The binder covered a stretch of beta strands and adjoining helices, where hydrophobic side chains lay among charged ones. This surface belonged to a barstar family protein from a Clostridiales bacterium, and the binder was a nanobody, numbered sequentially along its chain. All structures and outcomes were computed, and none was tested by experiment.

Target: MNIYLLDGKDMTNRDEAYRVIAREMNLPEWFGNNLDALYDCLSEQSKDTAVIFVNTAIAEENLGEYSEKMLACFRDAAQECGYFFKEKR

Starting nanobody: QVQLQESGGGLVQAGGSLRLSCAASGNNFVFIERGWYRQAPGKERELVASISIGRPPEYADSVKGRFTISRDNAKNTVYLQMNSLKPEDTAVYYCAALAIDITPSGRFNDGLYDYWGQGTQVTVSS

Folding the sequences together gives this model.
């Protein structure tokens, strides 16, 4: 069972958001810092995965509309791959 | 369902120590975060200390170096060791948890929930 906690308080800008995601989810060092690369990595997670994204309201304050695009990637990948994803403002 | 029960509060002189306990009961959940909050009269509830999956403990600046959060997984209990207590630490202390529901077979279910204890009074006299 793989449980990943992502905290919007740590995501002060796009670069930091991707660094936090890559660190917490153990993404490969060649991970590209863009939505397509994010979706690809999220789509490779096992069904035995849970991703919890807390303080998304703070991420929205820092990232603006980009935070919603990132959340959409998480929602879509989890739904497609059948693993647990929940967000908490 | 998770139920949280605080204990260990009371009256203590400034400079003294107390240890709060938060026992969790219930079945079919996984904790993401466990923590302690406090609320003094006329003030908003504030985070004191927390433990989250995969992260070191976090502390409010006002308690760093004096308070230590820890846990005993066998007893499903979280502790707050409070040393060098000051009158401004006087408050009702609440334990809280963020948890995922799981099925009896251990698979992730449909819920992420906050749970709160009823609170325990800590009073620090000068």
């Amino acid at each position: 069972m793989n449980i990943y906690l992502l905290d919007g308080k740590d995501m002060t800008n796009r670069d930091e958001a991707y660094r936090v995601i890559a660190r917490e989810m153990n993404l490969p060092e060649w991970f590209g810092n863009n939505l397509d690369a994010l979706y690809d990595c999220l789509s490779e997670q096992s069904k035995d995965t849970a991703v919890i994204f807390v303080n998304t309201a703070i991420a929205e304050e820092n990232l603006g509309e980009y935070s919603e695009k990132m959340l959409a990637c998480f929602r879509d990948a989890a739904q497609e791959c059948g693993y647990f994803f929940k967000e908490k403002r | 369902q998770v139920q949280l029960q605080e204990s260990g509060g009371g009256l203590v002189q400034a400079g003294g120590s107390l240890r709060l306990s938060c026992a969790a009961s219930g079945n079919n959940f996984v904790f993401i975060e466990r923590g302690w909050y406090r609320q003094a009269p006329g003030k908003e509830r504030e985070l004191v200390a927390s433990i989250s999956i995969g992260r070191p403990p976090e502390y409010a600046d006002s308690v760093k170096g004096r308070f230590t959060i820890s846990r005993d997984n066998a007893k499903n209990t979280v502790y707050l060791q409070m040393n060098s207590l000051k009158p401004e630490d006087t408050a009702v202390y609440y334990c809280a948890a963020l948890a995922i529901d799981i099925t009896p077979s251990g698979r992730f279910n449909d819920g992420l929930y906050d749970y709160w204890g009823q609170g325990t009074q800590v009073t620090v006299s000068s």

At the start, the nanobody's CDR3 lay across target Met1, Ile3, Thr49, Ala50, Ile52 and Phe84 and paired with Lys86 and Lys88. CDR1 rested on target Leu5 and Ile52, while CDR2 touched Ile3 and formed salt bridges with Lys9, Asp10 and Glu24.

## Step 1: S52N

Binder Ser52, in CDR2, only grazed target Leu5. Replacing it with asparagine left predicted binding essentially unchanged. The longer side chain did pack against Leu5, but a polar amide probably gained little from a hydrocarbon neighbour. Serine stayed.

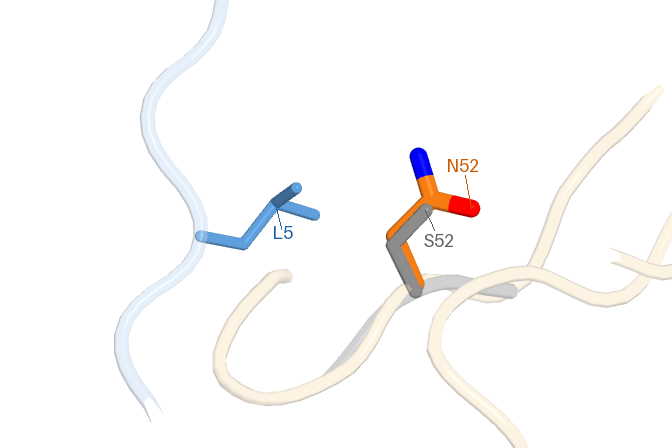
S52N beside target Leu5, with the old side chain gray, the new one orange and target residues blue. Here and below, any dashes link polar atoms that lie close in one sampled model; the text follows the consensus of the predictions, so the two can differ.

## Step 2: G106Q/L112F

Both substitutions fell in CDR3, where Gly106 brushed target Met1 and Leu112 packed against target Ile52 and Lys86. The pair was predicted to diminish binding and was dropped.

Phe112 additionally reached target Glu87 and Lys88, and Gln106 hydrogen-bonded to the target's Lys86 backbone. However, the nanobody shifted, giving up contacts that included its Glu58 salt bridge to target Lys9. The new contacts apparently did not repay those lost.

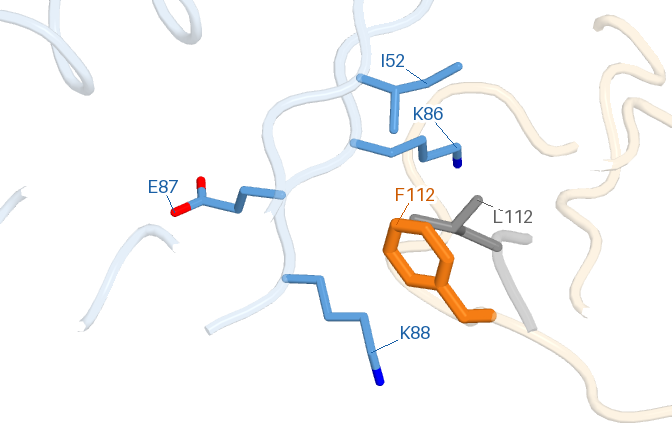
L112F with target Ile52, Lys86, Glu87 and Lys88.

## Step 3: G106R/F108M

Binder Gly106 became arginine, and Phe108, which spread over target Met1, Ile3, Thr49, Ala50 and Phe84, became methionine. The result was a large predicted loss, and neither was kept. Both new residues lacked a stable contact, and binder Asp110 lost its salt bridge to target Lys86. Flexible methionine may have covered the patch poorly, though the glycine change could also have been responsible.

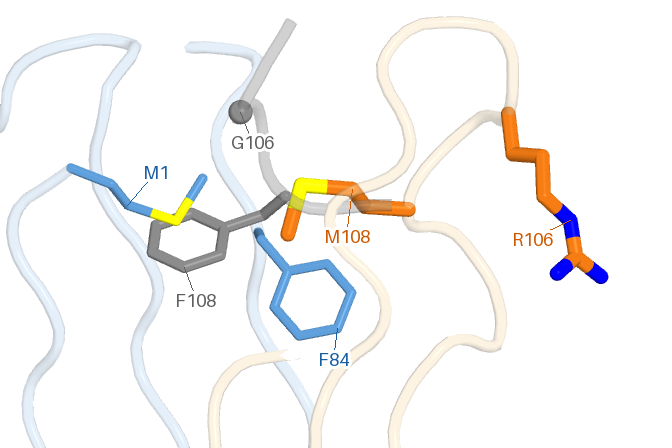
G106R/F108M near target Met1 and Phe84, with the old binder laid onto the new pose.

## Step 4: V30I

Val30, in CDR1, lay just within reach of target Ile3. With isoleucine there, the nanobody was predicted to bind more tightly. Ile30 packed against target Met1 and Ile3, suggesting that one extra carbon closed a hydrophobic gap while preserving valine's branched shape. This became the best design so far.

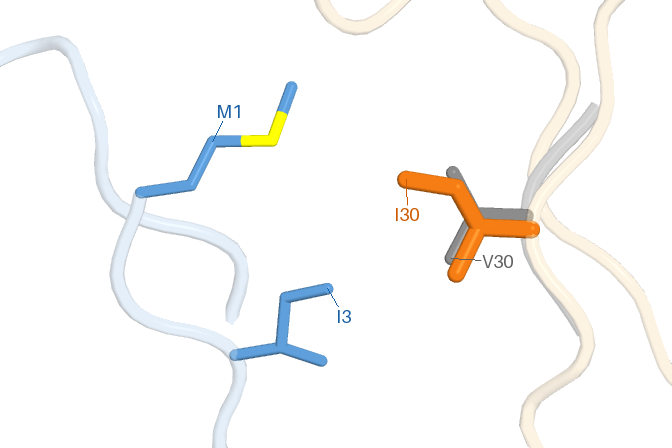
V30I with target Met1 and Ile3.

## Step 5: G111E

Gly111, in CDR3, made glancing contact with target Phe84 and Lys86. Glutamate made the design less likely to bind, by the model, so glycine remained. Glu111 formed no salt bridge with the nearby lysine. Binder Asp110 gained a hydrogen bond to the target's Lys86 backbone, but binder Arg55 lost one to the target's Leu5 backbone. Adding a side chain may have disturbed how the loop sat.

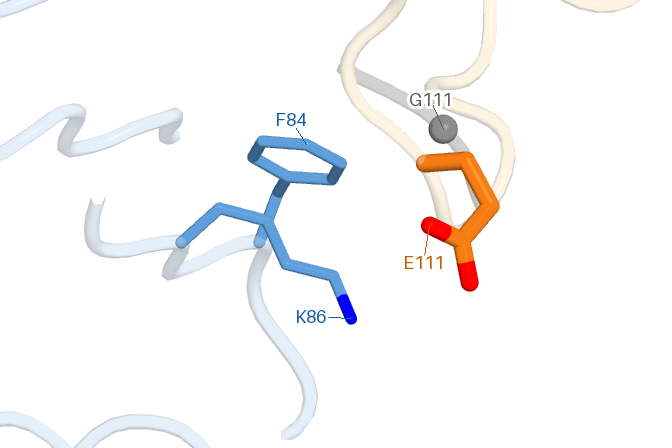
G111E with target Phe84 and Lys86.

## Step 6: G106L

Here binder Gly106, at the fringe of target Met1, was changed alone. Leucine was predicted to diminish binding sharply and was discarded. It only skimmed target Phe84 and Lys86, and the pose moved, separating binder Arg55 from target Leu5 and Glu24, and binder Ile100 from Phe84.

Glutamine, arginine and leucine had now all accompanied losses here. The loop may have needed glycine's small size or its ability to adopt unusual backbone angles.

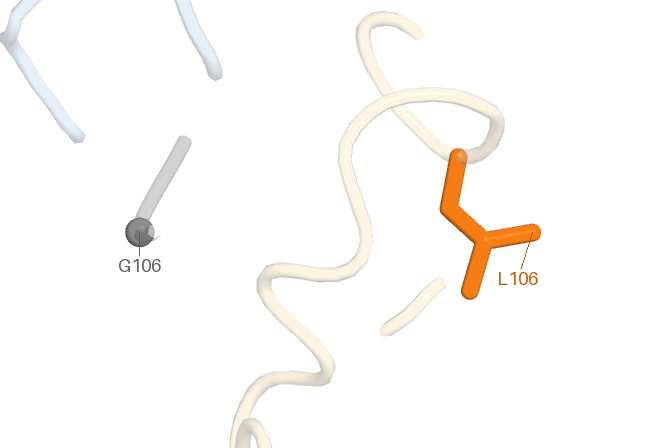
G106L, with the old binder laid onto the new pose and no target residue close enough to draw.

## Step 7: S52D/D114G

Binder Ser52 lightly touched target Leu5, while Asp114, in CDR3, formed a salt bridge with target Lys88. Changing both brought a steep predicted loss, and the pair was rejected. The complex could not be modelled with confidence, so no new contacts could be read. Placing a charge beside leucine and deleting a salt bridge were both plausible causes.

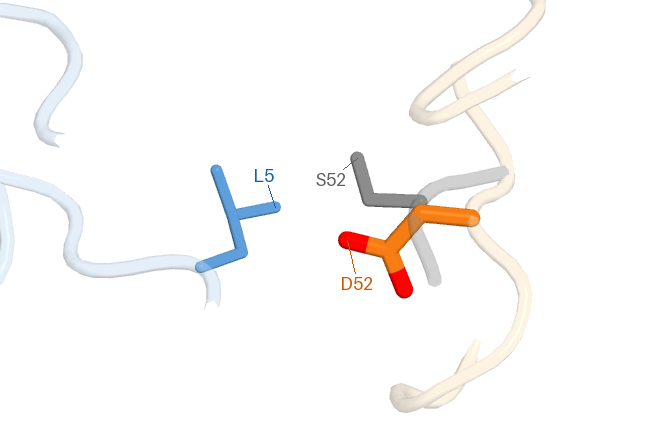
S52D near target Leu5, with the variant laid onto the earlier design's pose.

## Step 8: I32F

Ile32, in CDR1, sat against target Leu5 and Ile52. The phenylalanine variant was predicted to bind much more weakly, and isoleucine was retained.

The ring kept target Ile52 but traded Leu5 for Ile3. Binder Arg55, Ile100 and Phe108 each lost a contact, and binder Glu33 came near the like-charged target Asp7. Although hydrophobic, the ring was probably too bulky for this spot.

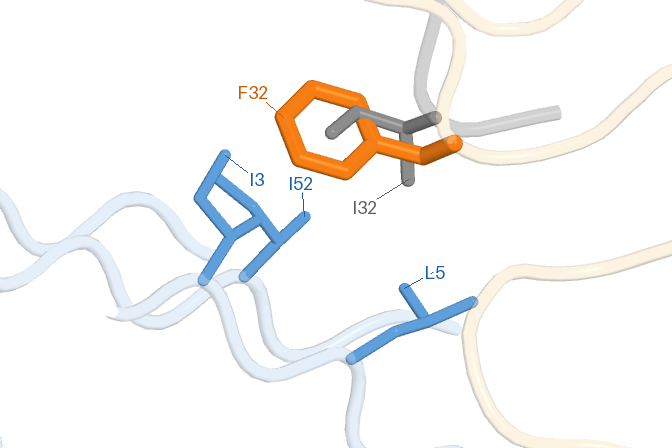
I32F with target Ile3, Leu5 and Ile52.

## Step 9: N109G/D114E

In CDR3, Asn109 brushed target Phe84 and Asp114 paired with target Lys88. Together, glycine and glutamate were predicted to boost binding, and both joined Ile30 in the best design so far.

Glu114 preserved the salt bridge, and Gly109 remained marginal. Binder Phe108 extended to target Asp48, while binder Asp110 exchanged its salt bridge with target Lys86 for a backbone hydrogen bond. A freer loop or a longer acidic side chain could have helped, but their effects were not separated.

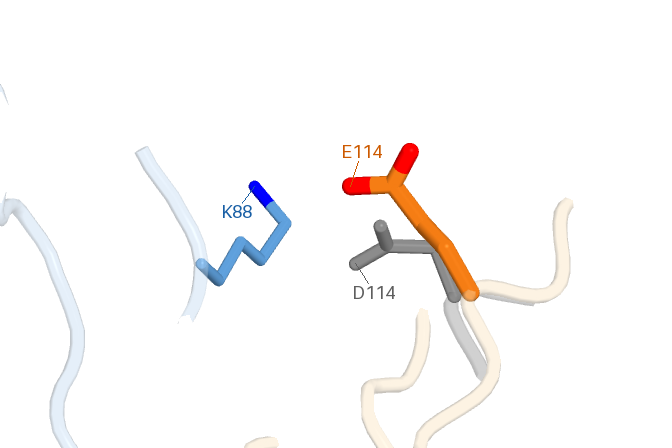
D114E with target Lys88.

## Step 10: I53W/D110T

Ile53, in CDR2, by now packed on target Ile3 and Leu5, and binder Asp110 hydrogen-bonded to the target's Lys86 backbone. This double substitution gave a predicted gain and was carried forward.

Trp53 kept both packing partners and added a hydrogen bond to the target's Ile3 backbone. Thr110 maintained the Lys86 bond without a charge. Tryptophan, with a broad face and a hydrogen-bond donor, plausibly suited this strand, although either substitution could have supplied the gain.

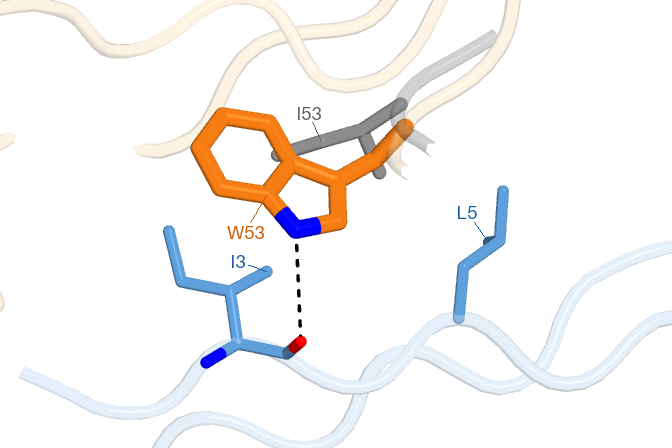
I53W with target Ile3 and Leu5.

## Step 11: F108N/G109R

Binder Phe108 covered the patch formed by target Met1, Ile3, Asp48, Thr49, Ala50 and Phe84, while Gly109 just reached Phe84. By the model, the doubly substituted nanobody was far less likely to bind, and it was set aside.

Arg109 packed on target Met1 and Phe84 and bonded to the target's Lys47 backbone. But Asn108 held no lasting contact, and binder Thr110 lost its hydrogen bond. The arginine probably could not make up for the missing ring.

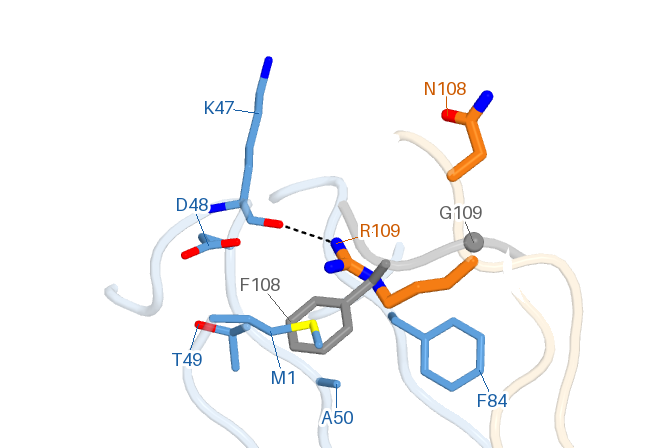
F108N/G109R with target Met1, Lys47, Asp48, Thr49, Ala50 and Phe84, the old binder laid onto the new pose.

## Step 12: I32S/I100F

Both binder isoleucines touched target Ile52, with Ile32 also contacting Leu5 and Ile100, in CDR3, contacting Phe84. Predicted binding fell heavily, so both isoleucines stayed. No reliable pose emerged. Serine may have left a cavity, or phenylalanine may have crowded the centre of the interface.

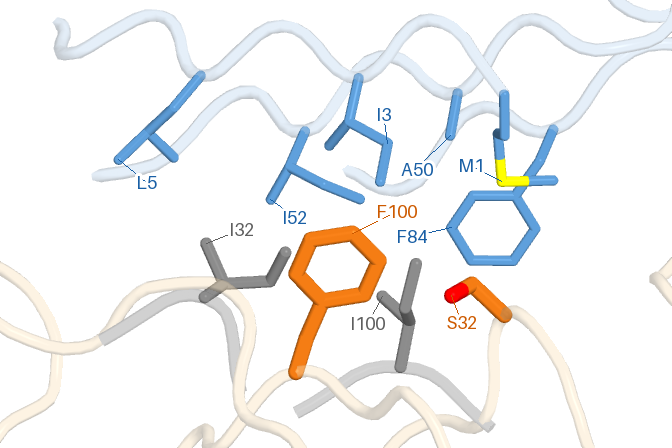
I32S/I100F with target Met1, Ile3, Leu5, Ala50, Ile52 and Phe84.

## Step 13: R107S/L112Q

Within CDR3, Arg107 grazed target Met1, and Leu112 rested on target Ile52 and Lys86. This variant was predicted to bind far more weakly and went no further.

Neither new residue settled against the target. Binder Tyr113 picked up target Lys86, but binder Trp53 left target Leu5, and Thr110 lost its hydrogen bond. Polar glutamine was probably a poor partner for Ile52, though the arginine may also have mattered.

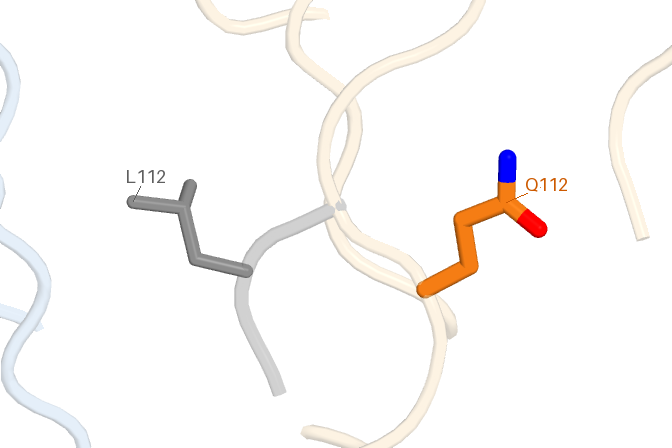
L112Q, with the old binder laid onto the new pose and no target residue near enough to show.

## Step 14: F108L/T110Y

Leucine replaced binder Phe108 on its broad patch, and tyrosine replaced Thr110, which bonded to the target's Lys86 backbone. A predicted loss followed, leaving the best design so far unchanged.

Leu108 held target Met1, Ala50 and Phe84 but missed Ile3, Asp48 and Thr49, and Tyr110 did not keep the hydrogen bond. Leucine seemed to fill the ring's role only partly, though the lost bond could also explain the result.

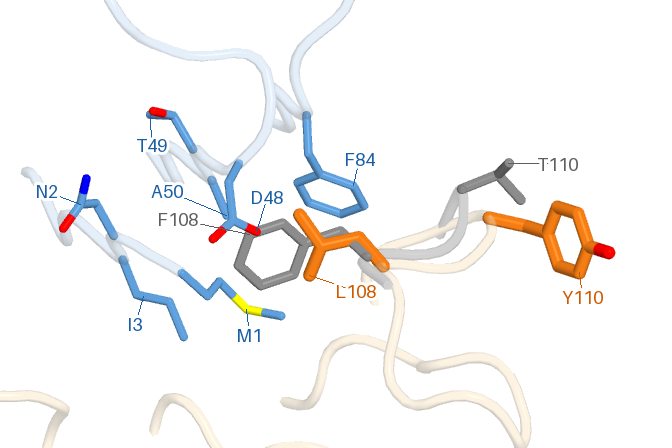
F108L/T110Y with target Met1, Asn2, Ile3, Asp48, Thr49, Ala50 and Phe84.

## Step 15: L98R/I100Y

Leu98, in CDR3, lay along target Lys88, and binder Ile100 packed on target Ile52 and Phe84. These substitutions were predicted to diminish binding greatly and were not adopted. The model could not place the nanobody with confidence. Arginine may have repelled the lysine, and tyrosine, like phenylalanine earlier, may have been too large at position 100.

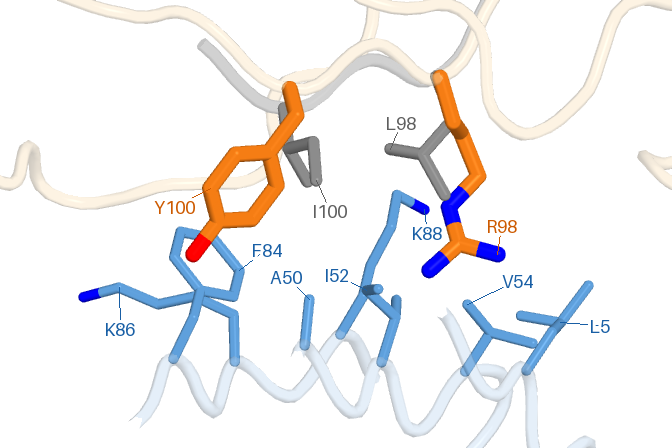
L98R/I100Y with target Leu5, Ala50, Ile52, Val54, Phe84, Lys86 and Lys88, the variant laid onto the earlier design's pose.

## Step 16: R55P

Arg55, in CDR2, formed salt bridges with target Asp10 and Glu24 and hydrogen-bonded to the target's Leu5 backbone, while lying near the like-charged target Arg23. Proline caused a large predicted loss and was rejected. It made no persistent contact. Any relief from repulsion was evidently outweighed by the lost bonds, and proline may also have bent the loop.

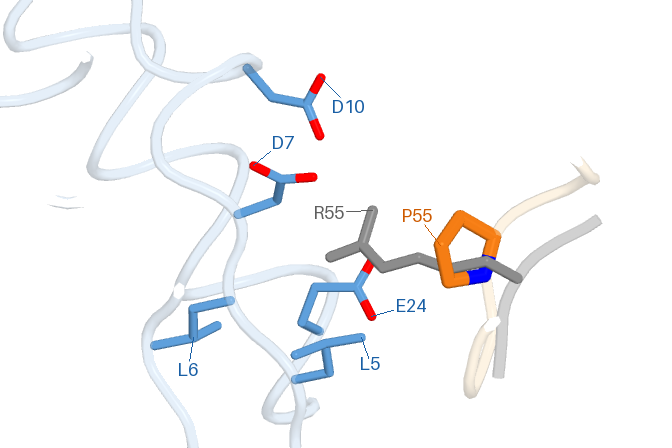
R55P with target Leu5, Leu6, Asp7, Asp10 and Glu24.

## What the predictions favored

The best design overall came from step 10 and carried V30I/I53W/N109G/D110T/D114E. Its interface was modelled with confidence, and it was predicted to bind far more tightly than the starting nanobody.

Final nanobody: QVQLQESGGGLVQAGGSLRLSCAASGNNFIFIERGWYRQAPGKERELVASISWGRPPEYADSVKGRFTISRDNAKNTVYLQMNSLKPEDTAVYYCAALAIDITPSGRFGTGLYEYWGQGTQVTVSS

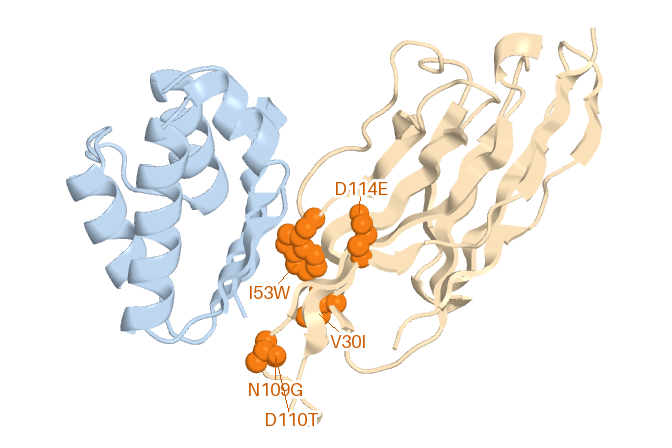
The final complex, with the target pale blue, the binder pale orange and side chains that differ from the start as orange spheres.

The predictions favored closely fitted hydrophobic side chains at the centre: binder Ile30 on target Ile3, and Ile32, Ile100 and Leu112 around target Ile52. They favored an aromatic ring at binder position 108, spanning the patch around target Met1 and Phe84. Binder Trp53 and Thr110, introduced together, offered hydrogen bonds to the target's backbone.

At the rim, the favored design matched charges, pairing binder Arg55 with target Asp10 and Glu24, binder Glu58 with target Lys9, and binder Glu114 with target Lys88, which binder Leu98 also packed against.

Single substitutions argued against a ring at binder position 32, proline at 55, leucine at 106 and glutamate at 111. Paired substitutions suggested, less firmly, avoiding rings at 100, polar residues among the hydrophobic contacts, and any replacement of Phe108 or Gly106.